Reading the contacts between a minibinder and a DUF4143 domain

An arginine stood out from one helix of the target, a positive charge set among alanine, isoleucine, leucine and aromatic side chains. The target was a DUF4143 domain-containing protein from Prevotellaceae, possibly just one domain of it, and the binder was a 66-residue miniprotein. All structures and binding effects described here are model predictions, not experimental findings.

Target sequence: MGKPRQNTWYGLAFERICMLHIPQIKKRLGIEQIYTEYYSWRSKCSTPAAQIDLLIERADHLINLCEIKYSQSPYTITKEEELHIRTRMADFVEETGVRHGILPTLITTFGIRPNAHSAIAQVQLTMDDLFDDMG

Starting binder sequence: MSESDILRDEYEELIDFFDNELDELRDRYDFDGDFGDDDDPNAREYRELERFRDKLLRRYEARLAA

The two are predicted to dock like this:
Amino acid sequence: MGKPRQNTWYGLAFERICMLHIPQIKKRLGIEQIYTEYYSWRSKCSTPAAQIDLLIERADHLINLCEIKYSQSPYTITKEEELHIRTRMADFVEETGVRHGILPTLITTFGIRPNAHSAIAQVQLTMDDLFDDMG
Amino acid sequence: MSESDILRDEYEELIDFFDNELDELRDRYDFDGDFGDDDDPNAREYRELERFRDKLLRRYEARLAA
Repeated sequence: MGKPRQNTWYGLAFERICMLHIPQIKKRLGIEQIYTEYYSWRSKCSTPAAQIDLLIERADHLINLCEIKYSQSPYTITKEEELHIRTRMADFVEETGVRHGILPTLITTFGIRPNAHSAIAQVQLTMDDLFDDMG
Repeated sequence: MSESDILRDEYEELIDFFDNELDELRDRYDFDGDFGDDDDPNAREYRELERFRDKLLRRYEARLAA
């Protein structure tokens, strides 16, 4: 009755908040002093088209491939989601030819619940991390 | 439109979104504005959304002052 639709609205709002807080994300990543470029990406070749909401391309030859997930509790990564992240990374590298190292990065509201699949989240940020600089 | 004006509009839209959602939760759960039990899932949902909105408002105000 509105459960999936309501989560979609919150998810979109959280994504917008992340985009407004890129400097704070960089601070938490420890890359404030490194030149970076930010973009989204959509595959031109895959079916269905793979999409990545935020990529942070860094002058130290790494790319944070960011997945932004709103949840009302710590986020649980399923086997299917792990595969999905790995597939998006592979598609991105294959299509763009980038030589950067790829760091799968999850930005979640309340963090990630550890399980057999959570190692894919090599970098993790929370909603509170976006506001840490405010005391 | 300047970058500062665009940024202001983005914050204001998000804050309005959360204010409207908080109003809807009060109506849905028939709150009198008093939350009794911290373990009530509905009260927790409201407080978490309110905390989120408050942090965003503080950021918005700090950016306006700069």

That arginine, R16, formed salt bridges with E10 and E13 on the binder's first helix. Further along, binder residues L14, F17 and F18 lay across the target's W9, Y10, A13 and I17. The binder's second helix faced target residues F110, M127, D128 and F131. Each design was compared with the best so far, called the reference, which at first was the starting binder.

R59D in the binder was predicted to weaken binding. R59, on the second helix, had hydrogen-bonded to the target's H21 and the backbone of L130, and formed a salt bridge with D133. The variant could not be placed reliably. Aspartate is short, lacks arginine's hydrogen-bond donors and would bring a like charge toward D133, any of which might explain the loss.

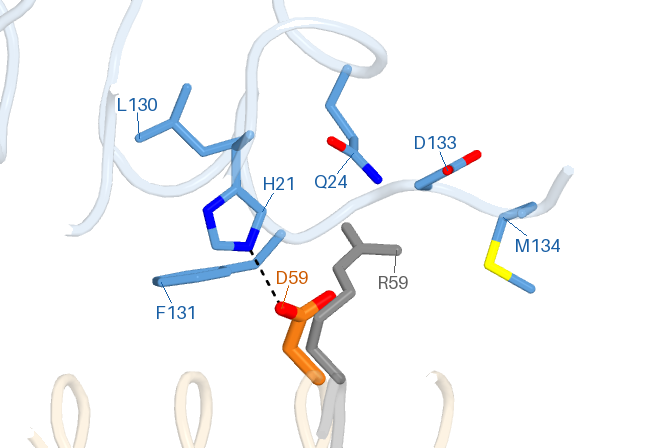
R59D near target H21, L130 and D133, with the old side chain gray, the new one orange and target residues blue. Dashes in these pictures mark polar contacts in a single prediction; the description keeps to bonds found in a majority of the models.

The computed consequence of L14D for complex formation was a large loss. The leucine had rested against target A13 and R16, and with aspartate no dependable pose emerged. Although R16 was close, a carboxylate pressed against this largely nonpolar patch would probably shed water without adequate compensation.

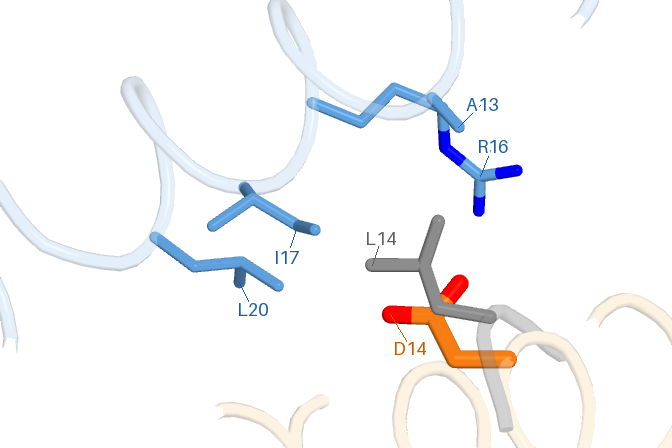
L14D, laid onto the reference pose, beside target A13, R16 and I17.

The variant carrying E45R and F52W bound better in the model. Both swaps lay on the second helix. E45 had only grazed the target's Y10 and Q72, whereas arginine lay against both and hydrogen-bonded to Q6 and Y10. F52 had contacted target F14 and M127. Tryptophan kept M127, exchanged F14 for T109 and F110, and added a hydrogen bond to D128. This design alone could not apportion the credit, and both swaps passed into the new reference.

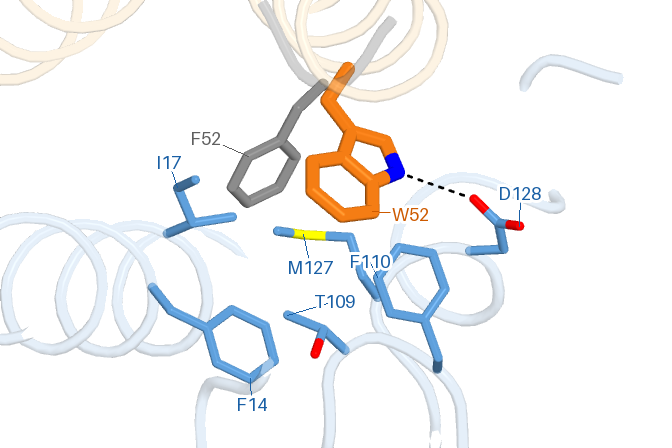
F52W among target F14, T109, F110, M127 and D128.

With R59K in place, the binder was expected to bind less well. Lysine kept the charge but only brushed target H21, Q24 and F131, giving up the hydrogen bonds and the salt bridge to D133. The pose also shifted, bringing the binder's E48 near the like-charged target D128. In this arrangement, charge alone apparently could not replace arginine's reach and bonding.

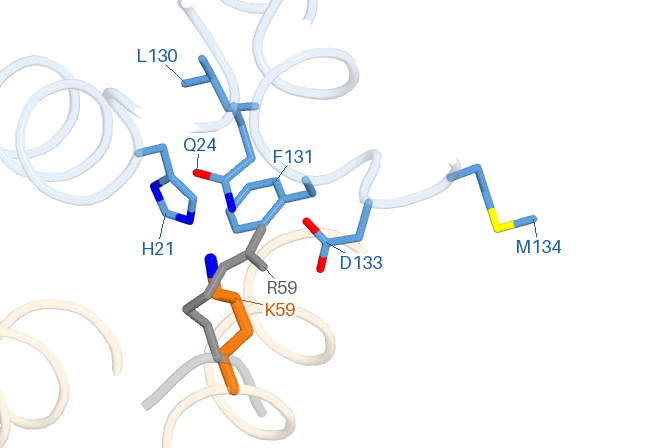
R59K beside target H21, Q24, F131 and D133.

E10L was predicted to weaken binding greatly. The glutamate had lain along target R16 and L20 while pairing with the arginine's charge. Leucine could offer nonpolar contact but no salt bridge, and the model found no settled position for the binder.

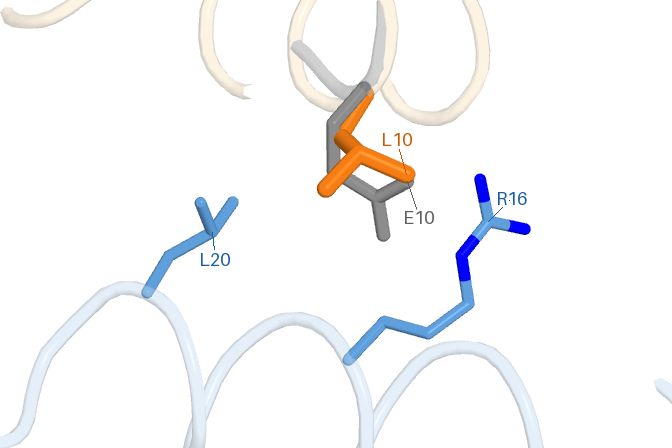
E10L, laid onto the reference pose, next to target R16 and L20.

For E10K together with E48L, the modelled result was a loss. Lysine still touched target L20 but no longer engaged R16, as might be expected of two positive groups. On the second helix, L48 kept the glutamate's contact with target F110 and added Y70, while the binder's W52 lost its hydrogen bond to D128. Either swap could have contributed to the decline.

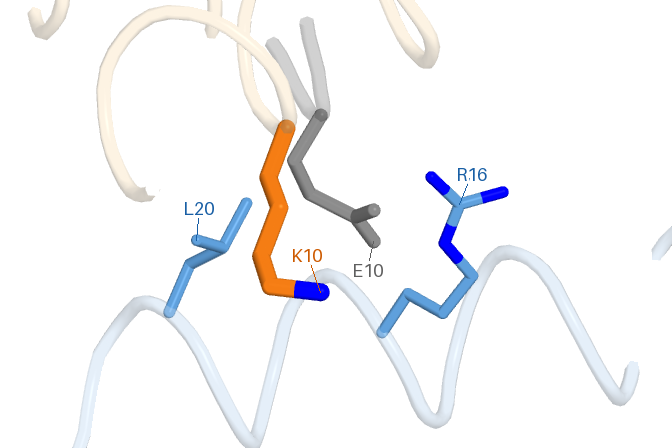
E10K next to target R16 and L20.

The W52F variant, which restored the original residue while keeping R45, was computed to bind worse. Phenylalanine still met target F110 and M127 but lost T109 and the hydrogen bond to D128. This isolated a benefit from tryptophan, probably because its larger ring system carries an NH donor suited to a nonpolar patch bordered by an acid.

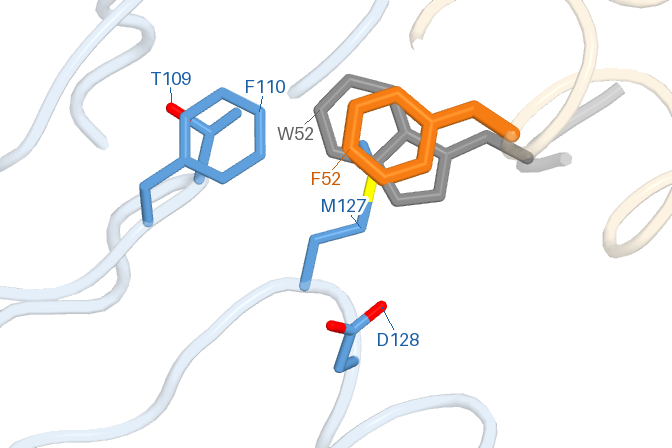
W52F among target T109, F110, M127 and D128.

With G36E in place, predicted binding stayed about the same. Position 36 lay in the loop between the binder's helices, and neither residue made lasting contact with the target. A new contact between binder R58 and target M134 brought no evident advantage, and the swap was not kept.

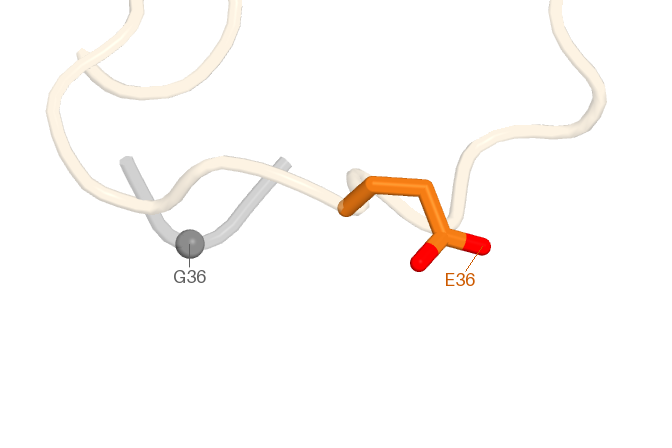
G36E, with the old binder laid onto the new pose and no target residue near enough to draw.

E21L in the first helix weakened predicted binding sharply. The glutamate had both touched and hydrogen-bonded to target Y10. Leucine contacted Y10 and Y70 but could not form that bond, and the pose moved, separating binder W52 from target T109 and loosening R59 against H21. These tyrosines seemed to favor a polar partner over added hydrophobic surface.

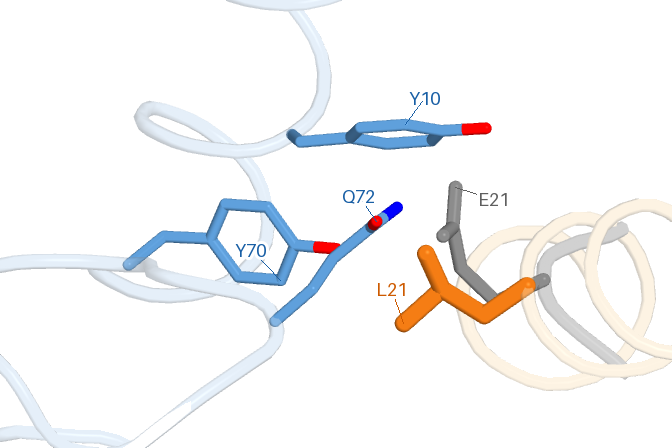
E21L near target Y10, Y70 and Q72, with the old binder laid onto the new pose.

The computed effect of E10G on the complex was a large loss. Glycine removed the side chain that had met target R16 and L20, and no reliable pose remained. It can also destabilize a helix, but the feature it shared with leucine and lysine here was the absence of a negative charge for R16.

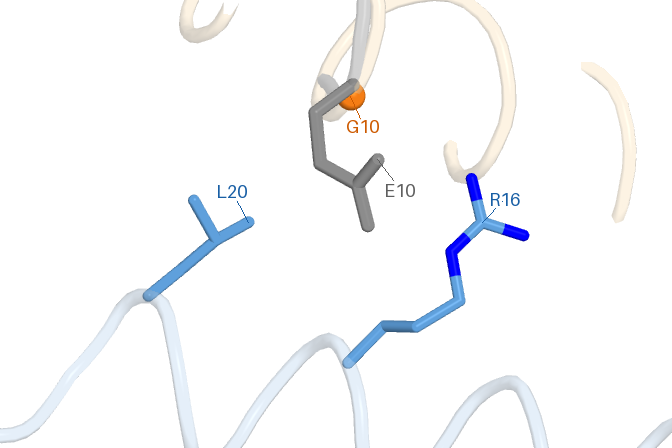
E10G, laid onto the reference pose, next to target R16 and L20.

The variant combining E10L and L56F bound far worse in the model. L56, on the second helix, had only skimmed target H21 and F131. The complex could not be placed with confidence, as with E10L alone, so little could be learned about phenylalanine beyond its failure to compensate.

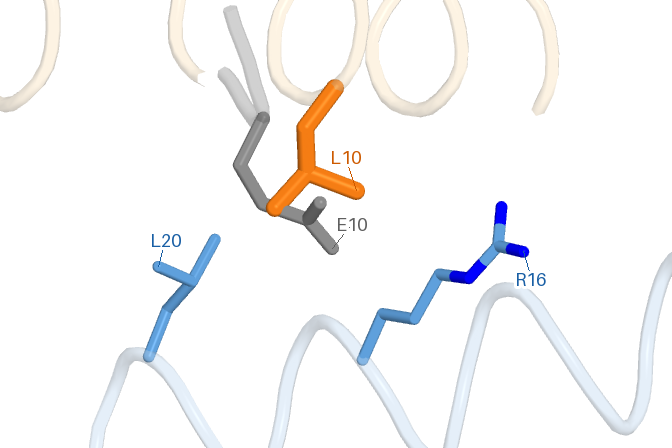
E10L, from the double swap, next to target R16 and L20.

With L14M and L56Q in place, the binder was expected to bind much more weakly. Methionine lengthened the side chain that had met target A13, R16 and I17, while glutamine put a polar amide near H21 and F131. Crowding or an unsatisfied polar group might have been responsible, but without a trustworthy pose the swaps could not be separated.

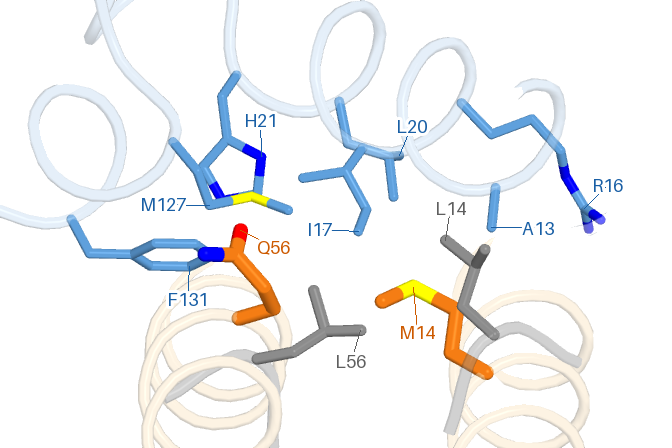
L14M and L56Q, laid onto the reference pose, near target A13, R16, I17, H21 and F131.

L14G was predicted to strengthen binding. Glycine gave up leucine's contacts with target A13 and R16 and scarcely reached I17, but the binder shifted. Its E13 now met target A13, D16 met W9, and F17 met I17, although E21 lost its hydrogen bond to Y10. Removing the side chain probably let the first helix settle differently, without the charge of aspartate or the bulk of methionine. This design became the reference.

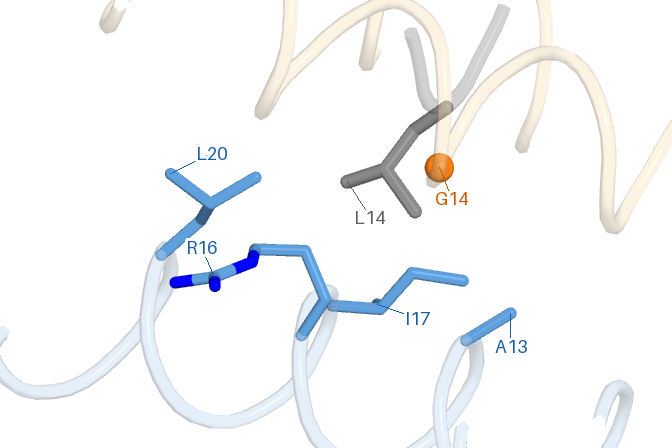
L14G facing target A13, R16, I17 and L20.

R59K, made on this new reference, gave a modelled gain. The arginine by now lacked its salt bridge to target D133, though it still hydrogen-bonded to H21 and the L130 backbone and touched F131. Lysine merely rested against H21. There may have been less to lose than in the earlier pose, but the contacts did not explain the improvement. The swap joined the reference.

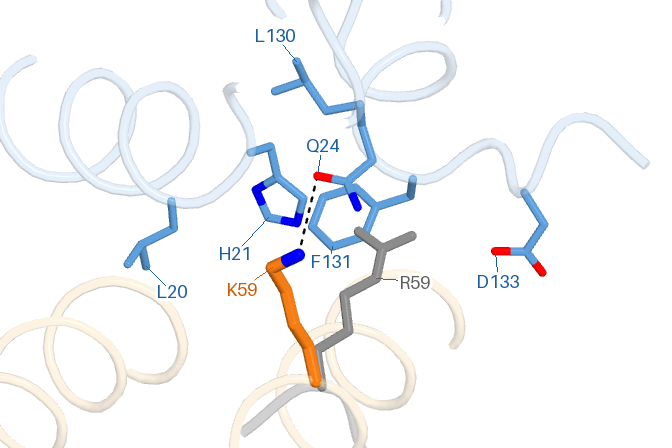
R59K near target H21, L130, F131 and D133.

The variant with N20R and L56F was computed to bind worse. On the first helix, arginine kept asparagine's contacts with target W9 and Y10 but lost a backbone hydrogen bond with Y10, and the binder's E24 lost its own bond to that tyrosine. Phenylalanine extended beyond leucine's contact with target F131 to I17, L20 and H21. The broader packing did not make up for whatever the pair cost.

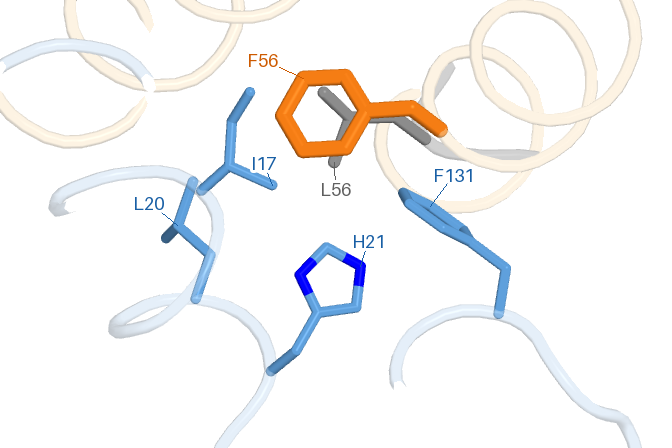
L56F, from the double swap, among target I17, L20, H21 and F131.

With L56F alone, predicted binding fell steeply. The ring reached target L20 and H21 as well as F131, but the binder's E10 lost its salt bridge to R16, and N20 came away from W9. Extra bulk here may have disturbed the seating of the first helix. The milder loss in the preceding design suggested that N20R had softened the effect.

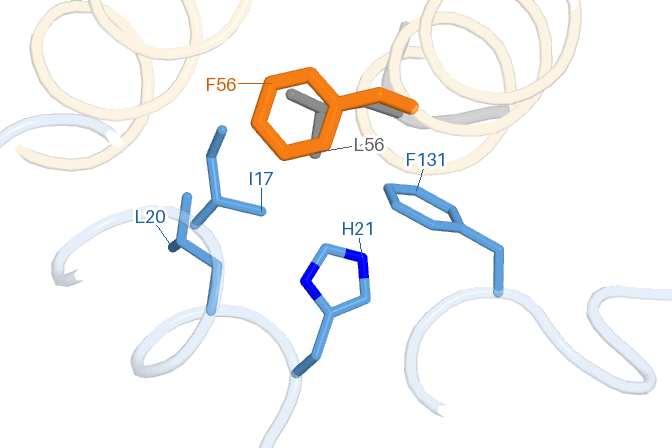
L56F among target I17, L20, H21 and F131.

R45H in the binder was predicted to weaken binding greatly. In this reference, the arginine hydrogen-bonded to the backbone of target Q72 and lay against F110. Histidine kept only the F110 contact, and binder E24 also lost its bond to Q72. The shorter, mostly uncharged ring probably could not reach this target loop as arginine did.

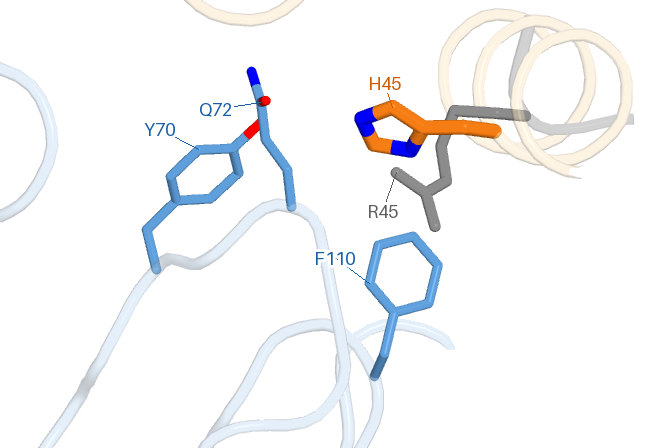
R45H near target Y70, Q72 and F110.

The computed consequence of L56M was a loss. Methionine kept leucine's contact with target F131 and added H21, so the contacts offered no clear explanation. Like phenylalanine, it reached farther without benefit, which suggested that the compact leucine fitted better.

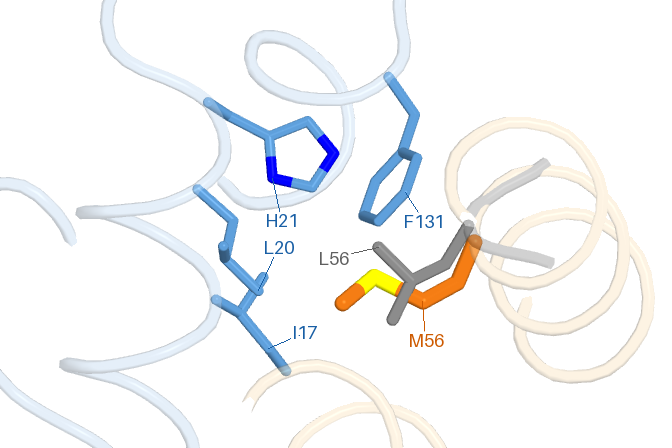
L56M near target I17, L20, H21 and F131.

The W52F variant of this reference bound worse in the model. Phenylalanine still touched target M127, D128 and F131, but lost F110 and the hydrogen bond to D128. The binder's E24 also lost its bonds to target Y10 and Q72. Tryptophan was thus preferred both before and after the binder shifted.

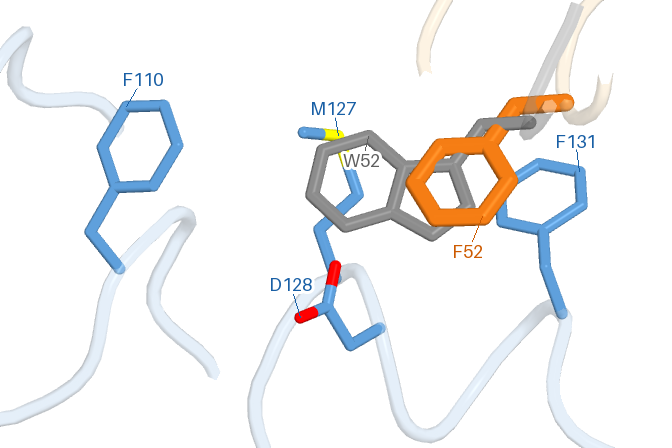
W52F among target F110, M127, D128 and F131.

The best design overall carried L14G, E45R, F52W and R59K. It was predicted to bind far better than the starting binder, with a confidently modelled interface.

Final binder sequence: MSESDILRDEYEEGIDFFDNELDELRDRYDFDGDFGDDDDPNARRYRELERWRDKLLRKYEARLAA

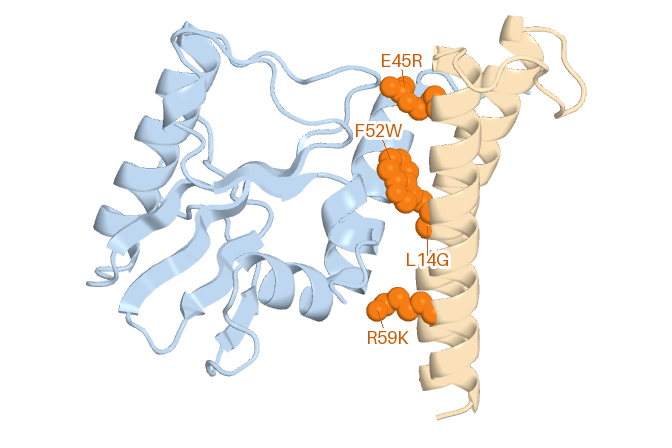
The final complex, with the target pale blue, the binder pale orange and the side chains that differ from the start shown as orange spheres.

For this target, the predictions favored an aromatic center with polar partners around it. Binder F17 and F18 covered the surface around target I17 and M127, while E13 paired with R16, R51 paired with D128, and E24 bonded to Y10 and Q72, though none of these binder positions was varied. Among those that were, the predictions favored glutamate at 10 for R16, glutamate at 21 for the tyrosines Y10 and Y70, arginine at 45 for the Q72 loop, and tryptophan at 52 to cover F110 and M127 while bonding to D128.

They also favored leaving room, with glycine at binder position 14 and nothing larger than leucine at 56. Position 59 suited a basic residue, with lysine preferred only after L14G. The changes to avoid were removing the acid at 10, placing one at 14 or 59, and trading a hydrogen bond for more nonpolar contact at 21.